Substitutions in a minibinder against a helix-turn-helix type 11 domain protein

The starting design is an 81-residue minibinder that lays two helices against a mostly helical surface of its target, a helix-turn-helix type 11 domain-containing protein from Bacillota. All structures and binding effects described here are computed, not measured.

Target sequence: MADTGRDIVEYLQEFHKEERTAIKGRELCVLFNLTEKQLRNVVSGLRQDGEAVCSSSYGYWYSTDPEDIEKTMRRLEGQVKNMNISIAGLKKVLMGGAK

Starting binder sequence: SVTLESFEGIVRRALAYMQSLVRENAGDKARARERIESAHLAGLPGLKFLFRRSDLSEEAGAGLVAQLDAVFDLVMAENNS

Computed backbone of the complex, before any changes:
């Protein structure tokens, strides 16, 4: 994982530096022999380590441009919002169903 | 580390992926072509990058690039049929 993560960062820094040249996640999976779940885990770890791995519907790229980082952050914040909606739904089940 | 078997796995995954693009875009052959061409163009620099990080010979690397090109040609022929 650590070696794969470093390889992905270096690959993106060389060939995929802008959203318009993003690489699809499925294509990264082909190149690095990963499942989509494994790729998401690697990217998550890279971001937690401070690597500027950006993403959108167009795929992945590496960029420290504030606009790219902010777009990626908003995408992640949307995912957190959806998780909170699910948690709220389960809380409703707990309150309504004292089973 | 990267091995010849790992690269052969990449080629097999590339074939399956490109075939899925044909199926996912059934009824829109131009869209399928665009997606397959984009995947092929992304794969060539990816293979070159991985070769630089492996113990494979230049001849083995060239052979794998040729296999990726053959996969691309095969899938394009299937898309056009």
């Amino acid at each position: 994982m650590a070696d794969t993560g470093r390889d992905i960062v270096e690959y993106l820094q060389e060939f995929h530096k802008e959203e318009r040249t993003a690489i699809k996640g499925r294509e990264l999976c082909v190149l690095f022999n990963l499942t989509e779940k494994q790729l998401r885990n690697v990217v998550s770890g890279l971001r937690q380590d401070g690597e500027a791995v950006c993403s959108s519907s167009y795929g992945y790229w590496y960029s420290t441009d504030p606009e790219d980082i902010e777009k990626t952050m908003r995408r992640l914040e949307g995912q957190v919002k959806n998780m909170n909606i699910s948690i709220a739904g389960l809380k409703k089940v707990l309150m309504g169903g004292a089973k | 580390s990267v091995t010849l078997e790992s690269f052969e796995g990449i080629v097999r995954r590339a074939l399956a992926y490109m075939q899925s693009l044909v199926r996912e875009n059934a009824g829109d052959k131009a869209r399928a072509r665009e997606r397959i061409e984009s995947a092929h163009l992304a794969g060539l620099p990816g293979l070159k990058f991985l070769f630089r990080r492996s113990d494979l010979s230049e001849e083995a690397g060239a052979g794998l690039v040729a296999q990726l090109d053959a996969v691309f040609d095969l899938v394009m022929a299937e898309n056009n049929s």

On binder helix 1, Ile10 rests on target Leu31, Arg13 on Val30 and Asn33, and Tyr17 on Arg26, Glu27 and Val30, while Glu24 pairs with Arg26. Binder helix 2 runs from target Glu27 and Ile23 across the aromatic residues Tyr11, Phe15 and Phe32. Its Arg52 and Arg53 reach an acidic strip formed by target Asp7, Glu10 and Glu14. Each round makes one substitution in the parent sequence, meaning the best design so far.

Round 1 makes A39R in helix 2, where the alanine sits against target Glu27. The variant is flagged as probably binding far more loosely than the parent sequence. No reliable bound arrangement emerges. Although arginine could complement the glutamate's charge, there may be too little room for it.

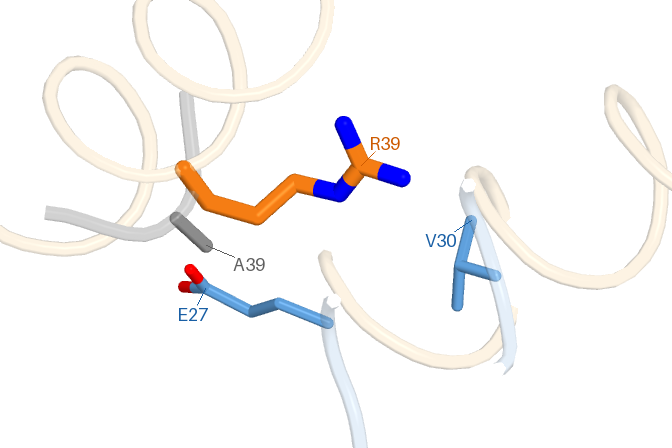
A39R beside target Glu27 and Val30, with the old side chain in gray, the new one in orange and target residues in blue. Dashes in these pictures mark polar contacts in a single prediction; a bond that most other predictions lack is treated as absent in the text.

Round 2 tests R35Q, replacing a helix 2 arginine that lies near the like charge of target Arg26. The prediction is that binding stays about flat. Gln35 makes no lasting target contact, and binder Tyr17 loses a hydrogen bond to target Glu27, which may offset any relief from repulsion. Arg35 stays.

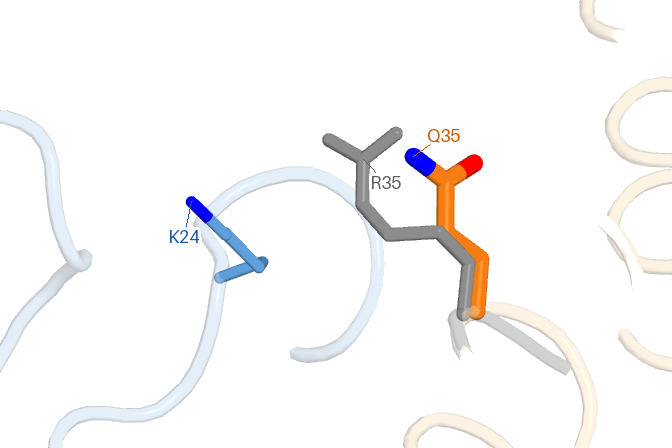
R35Q, with target Lys24 drawn.

Round 3 introduces R53G, removing the side chain that forms salt bridges with target Asp7 and Glu10. The binder carrying it is predicted to fall far short of the parent sequence, and it cannot be placed on the target with confidence. Lost charge pairing is a likely cause, and glycine's flexibility may also destabilize helix 2.

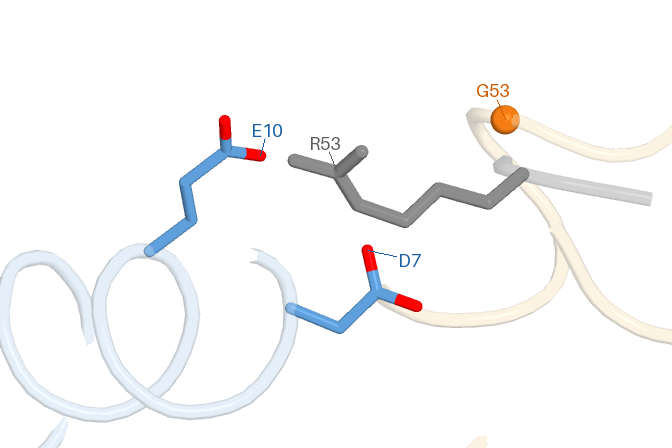
R53G near target Asp7 and Glu10.

In round 4, R13L replaces the arginine lying against target Val30 and Asn33. The substitution is expected to weaken binding greatly. The modelled complex is too uncertain to assign contacts. Leucine is hydrophobic enough to suit valine, but plausibly lacks the reach and polar tip needed where the target helix gives way to a loop.

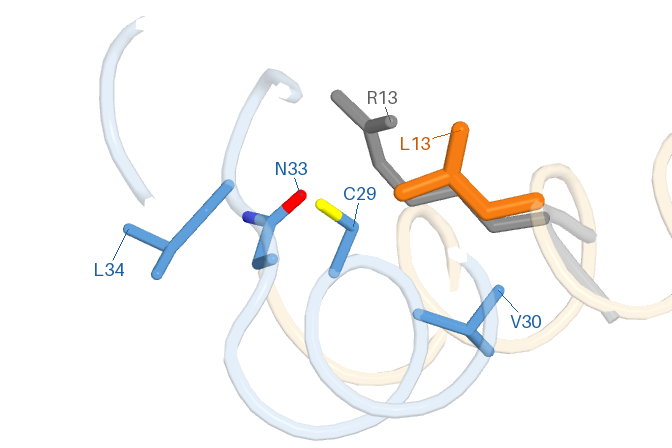
R13L with target Cys29, Val30, Asn33 and Leu34.

Round 5 makes F49Y, adding a hydroxyl to a helix 2 ring nestled among target Asp7, Glu10, Tyr11 and Phe15. The computed change in binding is a large decrease. No dependable binding geometry is found. One possibility is that the site cannot repay the cost of stripping water from the hydroxyl.

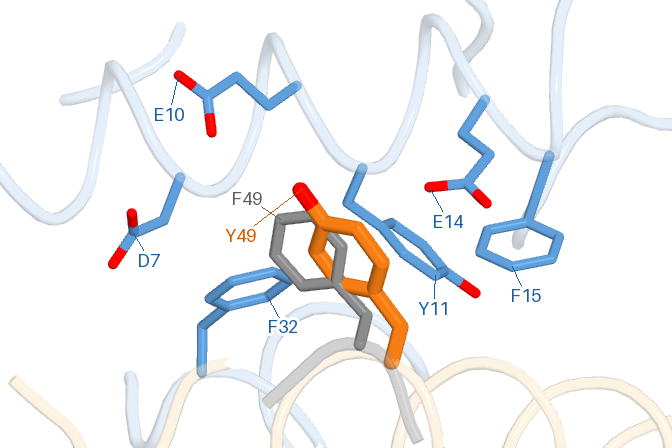
F49Y among target Asp7, Glu10, Tyr11, Glu14, Phe15 and Phe32.

Round 6 tries A14G at a helix 1 alanine that only grazes target Val30. Predicted binding is about indistinguishable from that of the parent sequence. Glycine remains at the fringe of Val30, suggesting that the alanine methyl adds little, and the substitution is not kept.

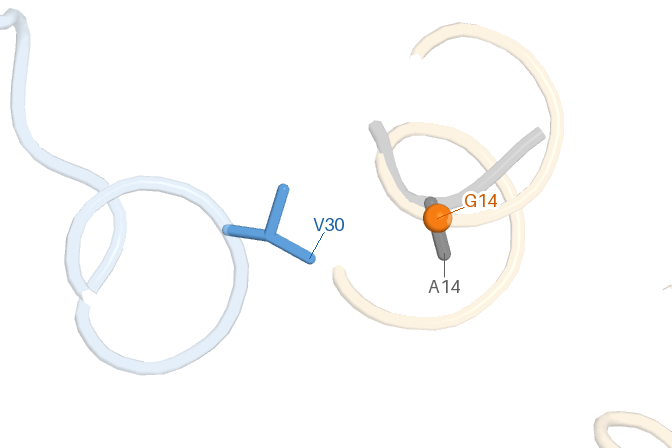
A14G next to target Val30.

Round 7 enlarges the ring that meets target Asp7, Glu10, Tyr11 and Phe15, through F49W. The computed call is essentially flat binding. Tryptophan keeps those partners, and binder Arg13 gains packing and a backbone hydrogen bond with target Leu34. However, binder Ala42 loses its backbone hydrogen bond to target Tyr11 and its contact with Ile23, and binder Arg52 parts from target Glu14. These shifts may cancel, and the starting design remains the parent sequence.

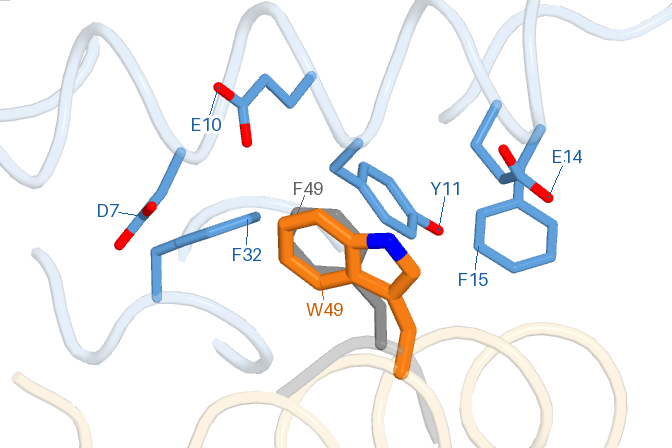
F49W among target Asp7, Glu10, Tyr11, Glu14, Phe15 and Phe32.

Round 8 makes P45H at a helix 2 proline that rests on target Phe15. This binder is predicted to outperform the parent sequence by a wide margin. His45 keeps the Phe15 contact and binder Lys48 joins it there, although binder Arg53 loses its salt bridge to target Asp7. Proline cannot donate a backbone hydrogen bond, so replacing it probably steadies the helix, while histidine offers a flat ring to an aromatic neighbor. P45H is carried forward.

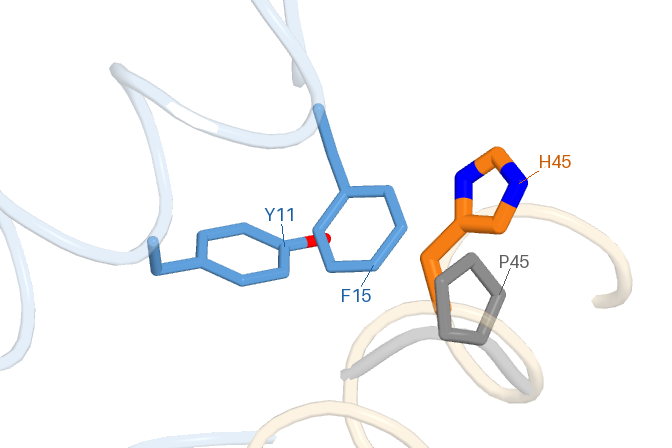
P45H with target Tyr11 and Phe15.

Round 9 introduces G46I at the adjacent glycine, which makes only marginal contact with target Tyr11 and Leu31. The substitution is expected to weaken binding sharply. Ile46 packs against Tyr11, Leu31 and Phe32, but binder Arg13 leaves target Val30, and binder Ala42 loses its hold on target Tyr11 and Ile23. The added bulk seems to wedge the surfaces apart.

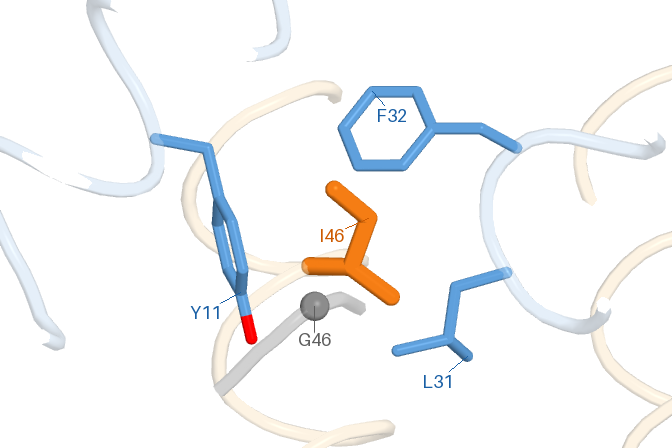
G46I facing target Tyr11, Leu31 and Phe32.

Round 10 tests G46L at the same glycine beside target Tyr11 and Leu31. The predicted effect on binding is a large decrease. Leu46 also reaches Tyr11, Leu31 and Phe32. Binder Arg13 gains a hydrogen bond to the Leu31 backbone and binder His45 meets Tyr11, yet packing on target Val30 by Arg13 and on Ile23 by Ala42 is again lost. Similar results from differently branched side chains point to size as the problem, and Gly46 stays.

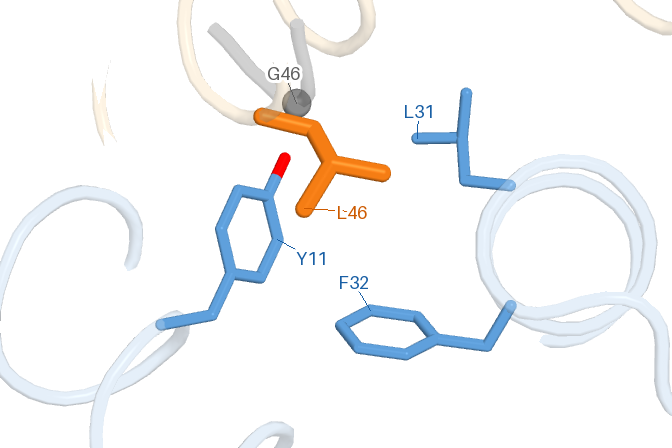
G46L facing target Tyr11, Leu31 and Phe32.

In round 11, E24D shortens the acidic side chain that forms a salt bridge with target Arg26. The variant is rated as probably binding about as tightly as the parent sequence. Asp24 scarcely reaches Arg26, which suggests that the pairing is worth little, as is common for salt bridges exposed to water. Glu24 is retained.

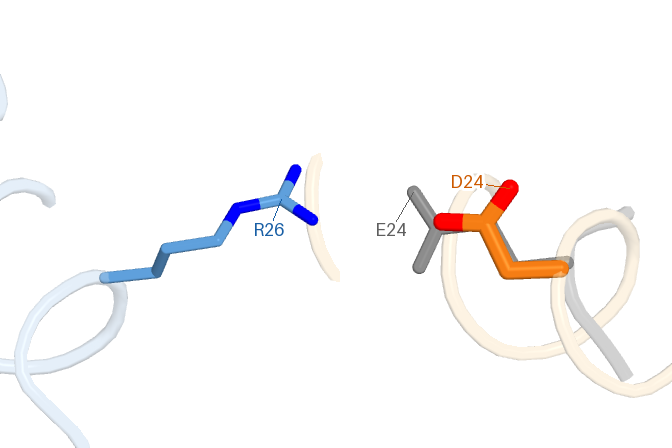
E24D opposite target Arg26.

Round 12 applies F49W with His45 now present, a setting in which binder Phe49 touches target Asp7, Glu10 and Tyr11. The prediction is that binding goes down. Trp49 adds target Phe15 and Phe32 to those partners, and binder Arg53 regains its bridge to Asp7, so the contacts do not explain the loss. The substitution is set aside, and its neutral result in round 7 shows that an effect can depend on the surrounding sequence.

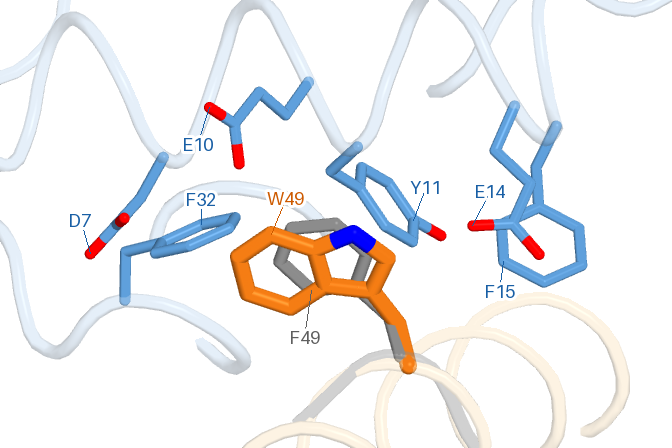
F49W with target Asp7, Glu10, Tyr11, Glu14, Phe15 and Phe32.

Round 13 makes A14L at the alanine on the edge of target Val30. The resulting binder is predicted to roughly match the parent sequence. Leu14 now packs against Val30, while binder His45 gains contact with target Tyr11 and binder Arg53 pairs with target Asp7. Since glycine, alanine and leucine fare alike, this position appears to contribute little, and Ala14 stays.

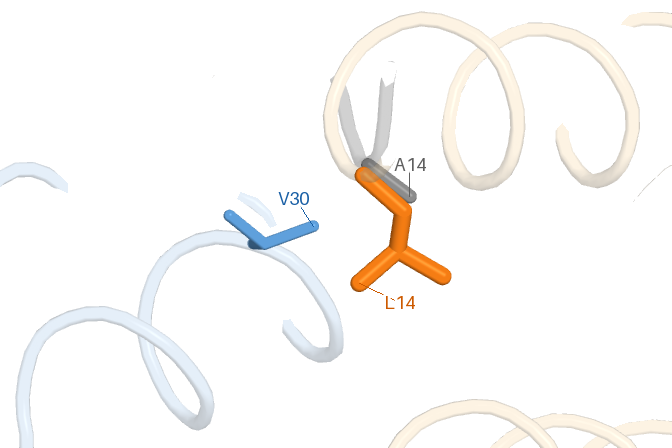
A14L next to target Val30.

Round 14 applies F49Y to the His45 parent sequence, at the ring lying against target Asp7, Glu10 and Tyr11. It is expected to weaken binding severely. Tyr49 keeps that packing and forms hydrogen bonds to Asp7, including its backbone, and to Glu10. These bonds may only replace ones that the polar groups made with water, which would fit the outcome of round 5. Phe49 is retained.

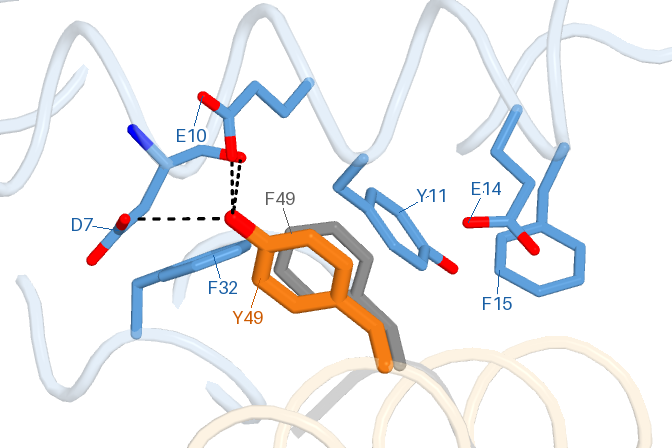
F49Y with target Asp7, Glu10, Tyr11, Glu14, Phe15 and Phe32.

Round 15 tests F7M at a helix 1 phenylalanine with no persistent target contact. The computed change in binding is an increase. Met7 also stays off the target, but binder Ala42 gains packing on target Glu27, and binder His45 on target Tyr11. The effect is presumably indirect, with the flexible methionine perhaps letting the binder's helices settle differently. F7M joins P45H in the parent sequence.

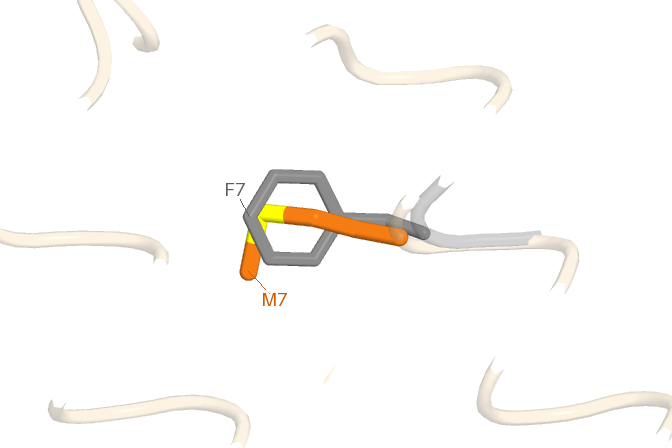
F7M, with no target residue near enough to be drawn.

Round 16 introduces L50F in helix 2, where the leucine at this stage only brushes target Leu31. The variant is flagged as probably tighter than the parent sequence. Phe50 packs against target Leu31 and Phe32, while binder Ala39 leaves target Glu27 and binder Ala42 loses its hydrogen bond to target Tyr11. Fuller coverage of the hydrophobic patch likely outweighs those losses. L50F is carried forward.

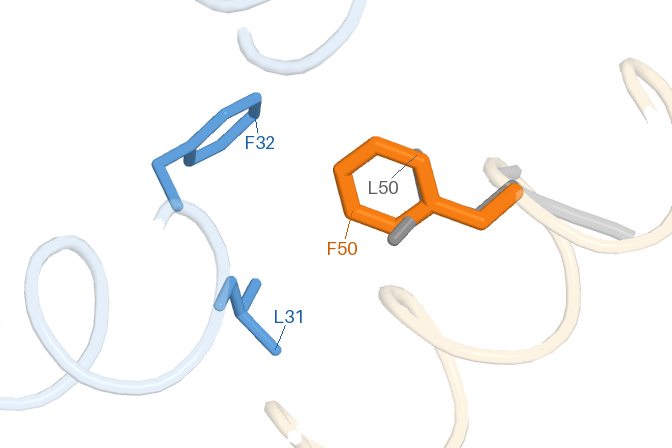
L50F beside target Leu31 and Phe32.

Round 17 makes I10Q at the helix 1 isoleucine resting on target Leu31. Predicted binding is about flat. Gln10 still packs against Leu31, though binder Ala42 loses contact with target Ile23. Glutamine's methylene groups may supply enough nonpolar surface here, and the parent sequence keeps Ile10.

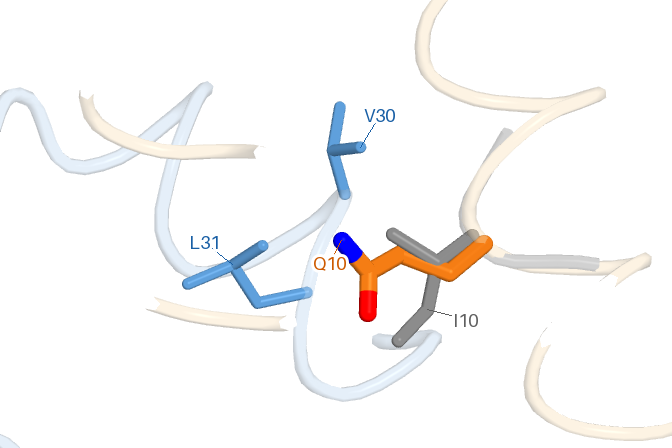
I10Q beside target Val30 and Leu31.

The best design overall is that of round 16, carrying F7M, P45H and L50F. It is predicted to bind far better than the starting design, and its interface is modelled with confidence.

Final binder sequence: SVTLESMEGIVRRALAYMQSLVRENAGDKARARERIESAHLAGLHGLKFFFRRSDLSEEAGAGLVAQLDAVFDLVMAENNS

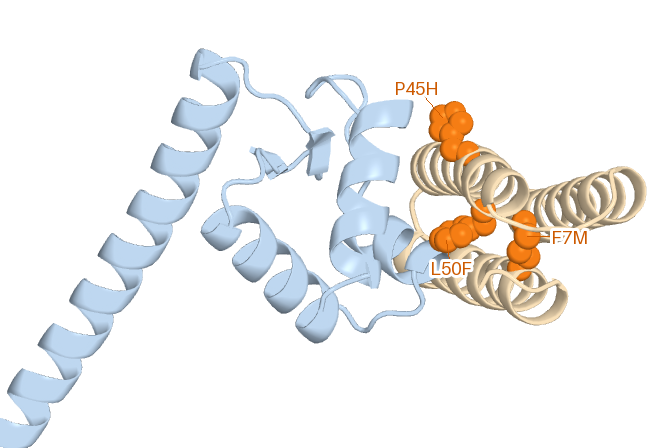
The final complex, with the target in pale blue, the binder in pale orange and the side chains that differ from the start as orange spheres.

Against this target, the predictions favor a helix that presents rings to the patch formed by target Tyr11, Phe15, Leu31 and Phe32. On the binder, that means histidine in place of proline at 45 and phenylalanine at 49 and 50, with glycine at 46 apparently allowing a close approach. They also favor arginine at binder position 13, against target Val30 and Asn33, and at 53, paired with target Glu10. Binder Tyr17 and Arg52 flank this core, though neither is tested by substitution. Away from the contact surface, methionine is preferred to phenylalanine at 7, while binder positions 10, 14, 24 and 35 tolerate the changes tried.

The predictions disfavor arginine at binder position 39, bulky aliphatic residues at 46, leucine at 13, glycine at 53 and tyrosine at 49, as well as tryptophan at 49 once His45 is present. Several of these add contacts and still lower predicted binding, so a side chain is best judged by how well its size and polarity fit the site.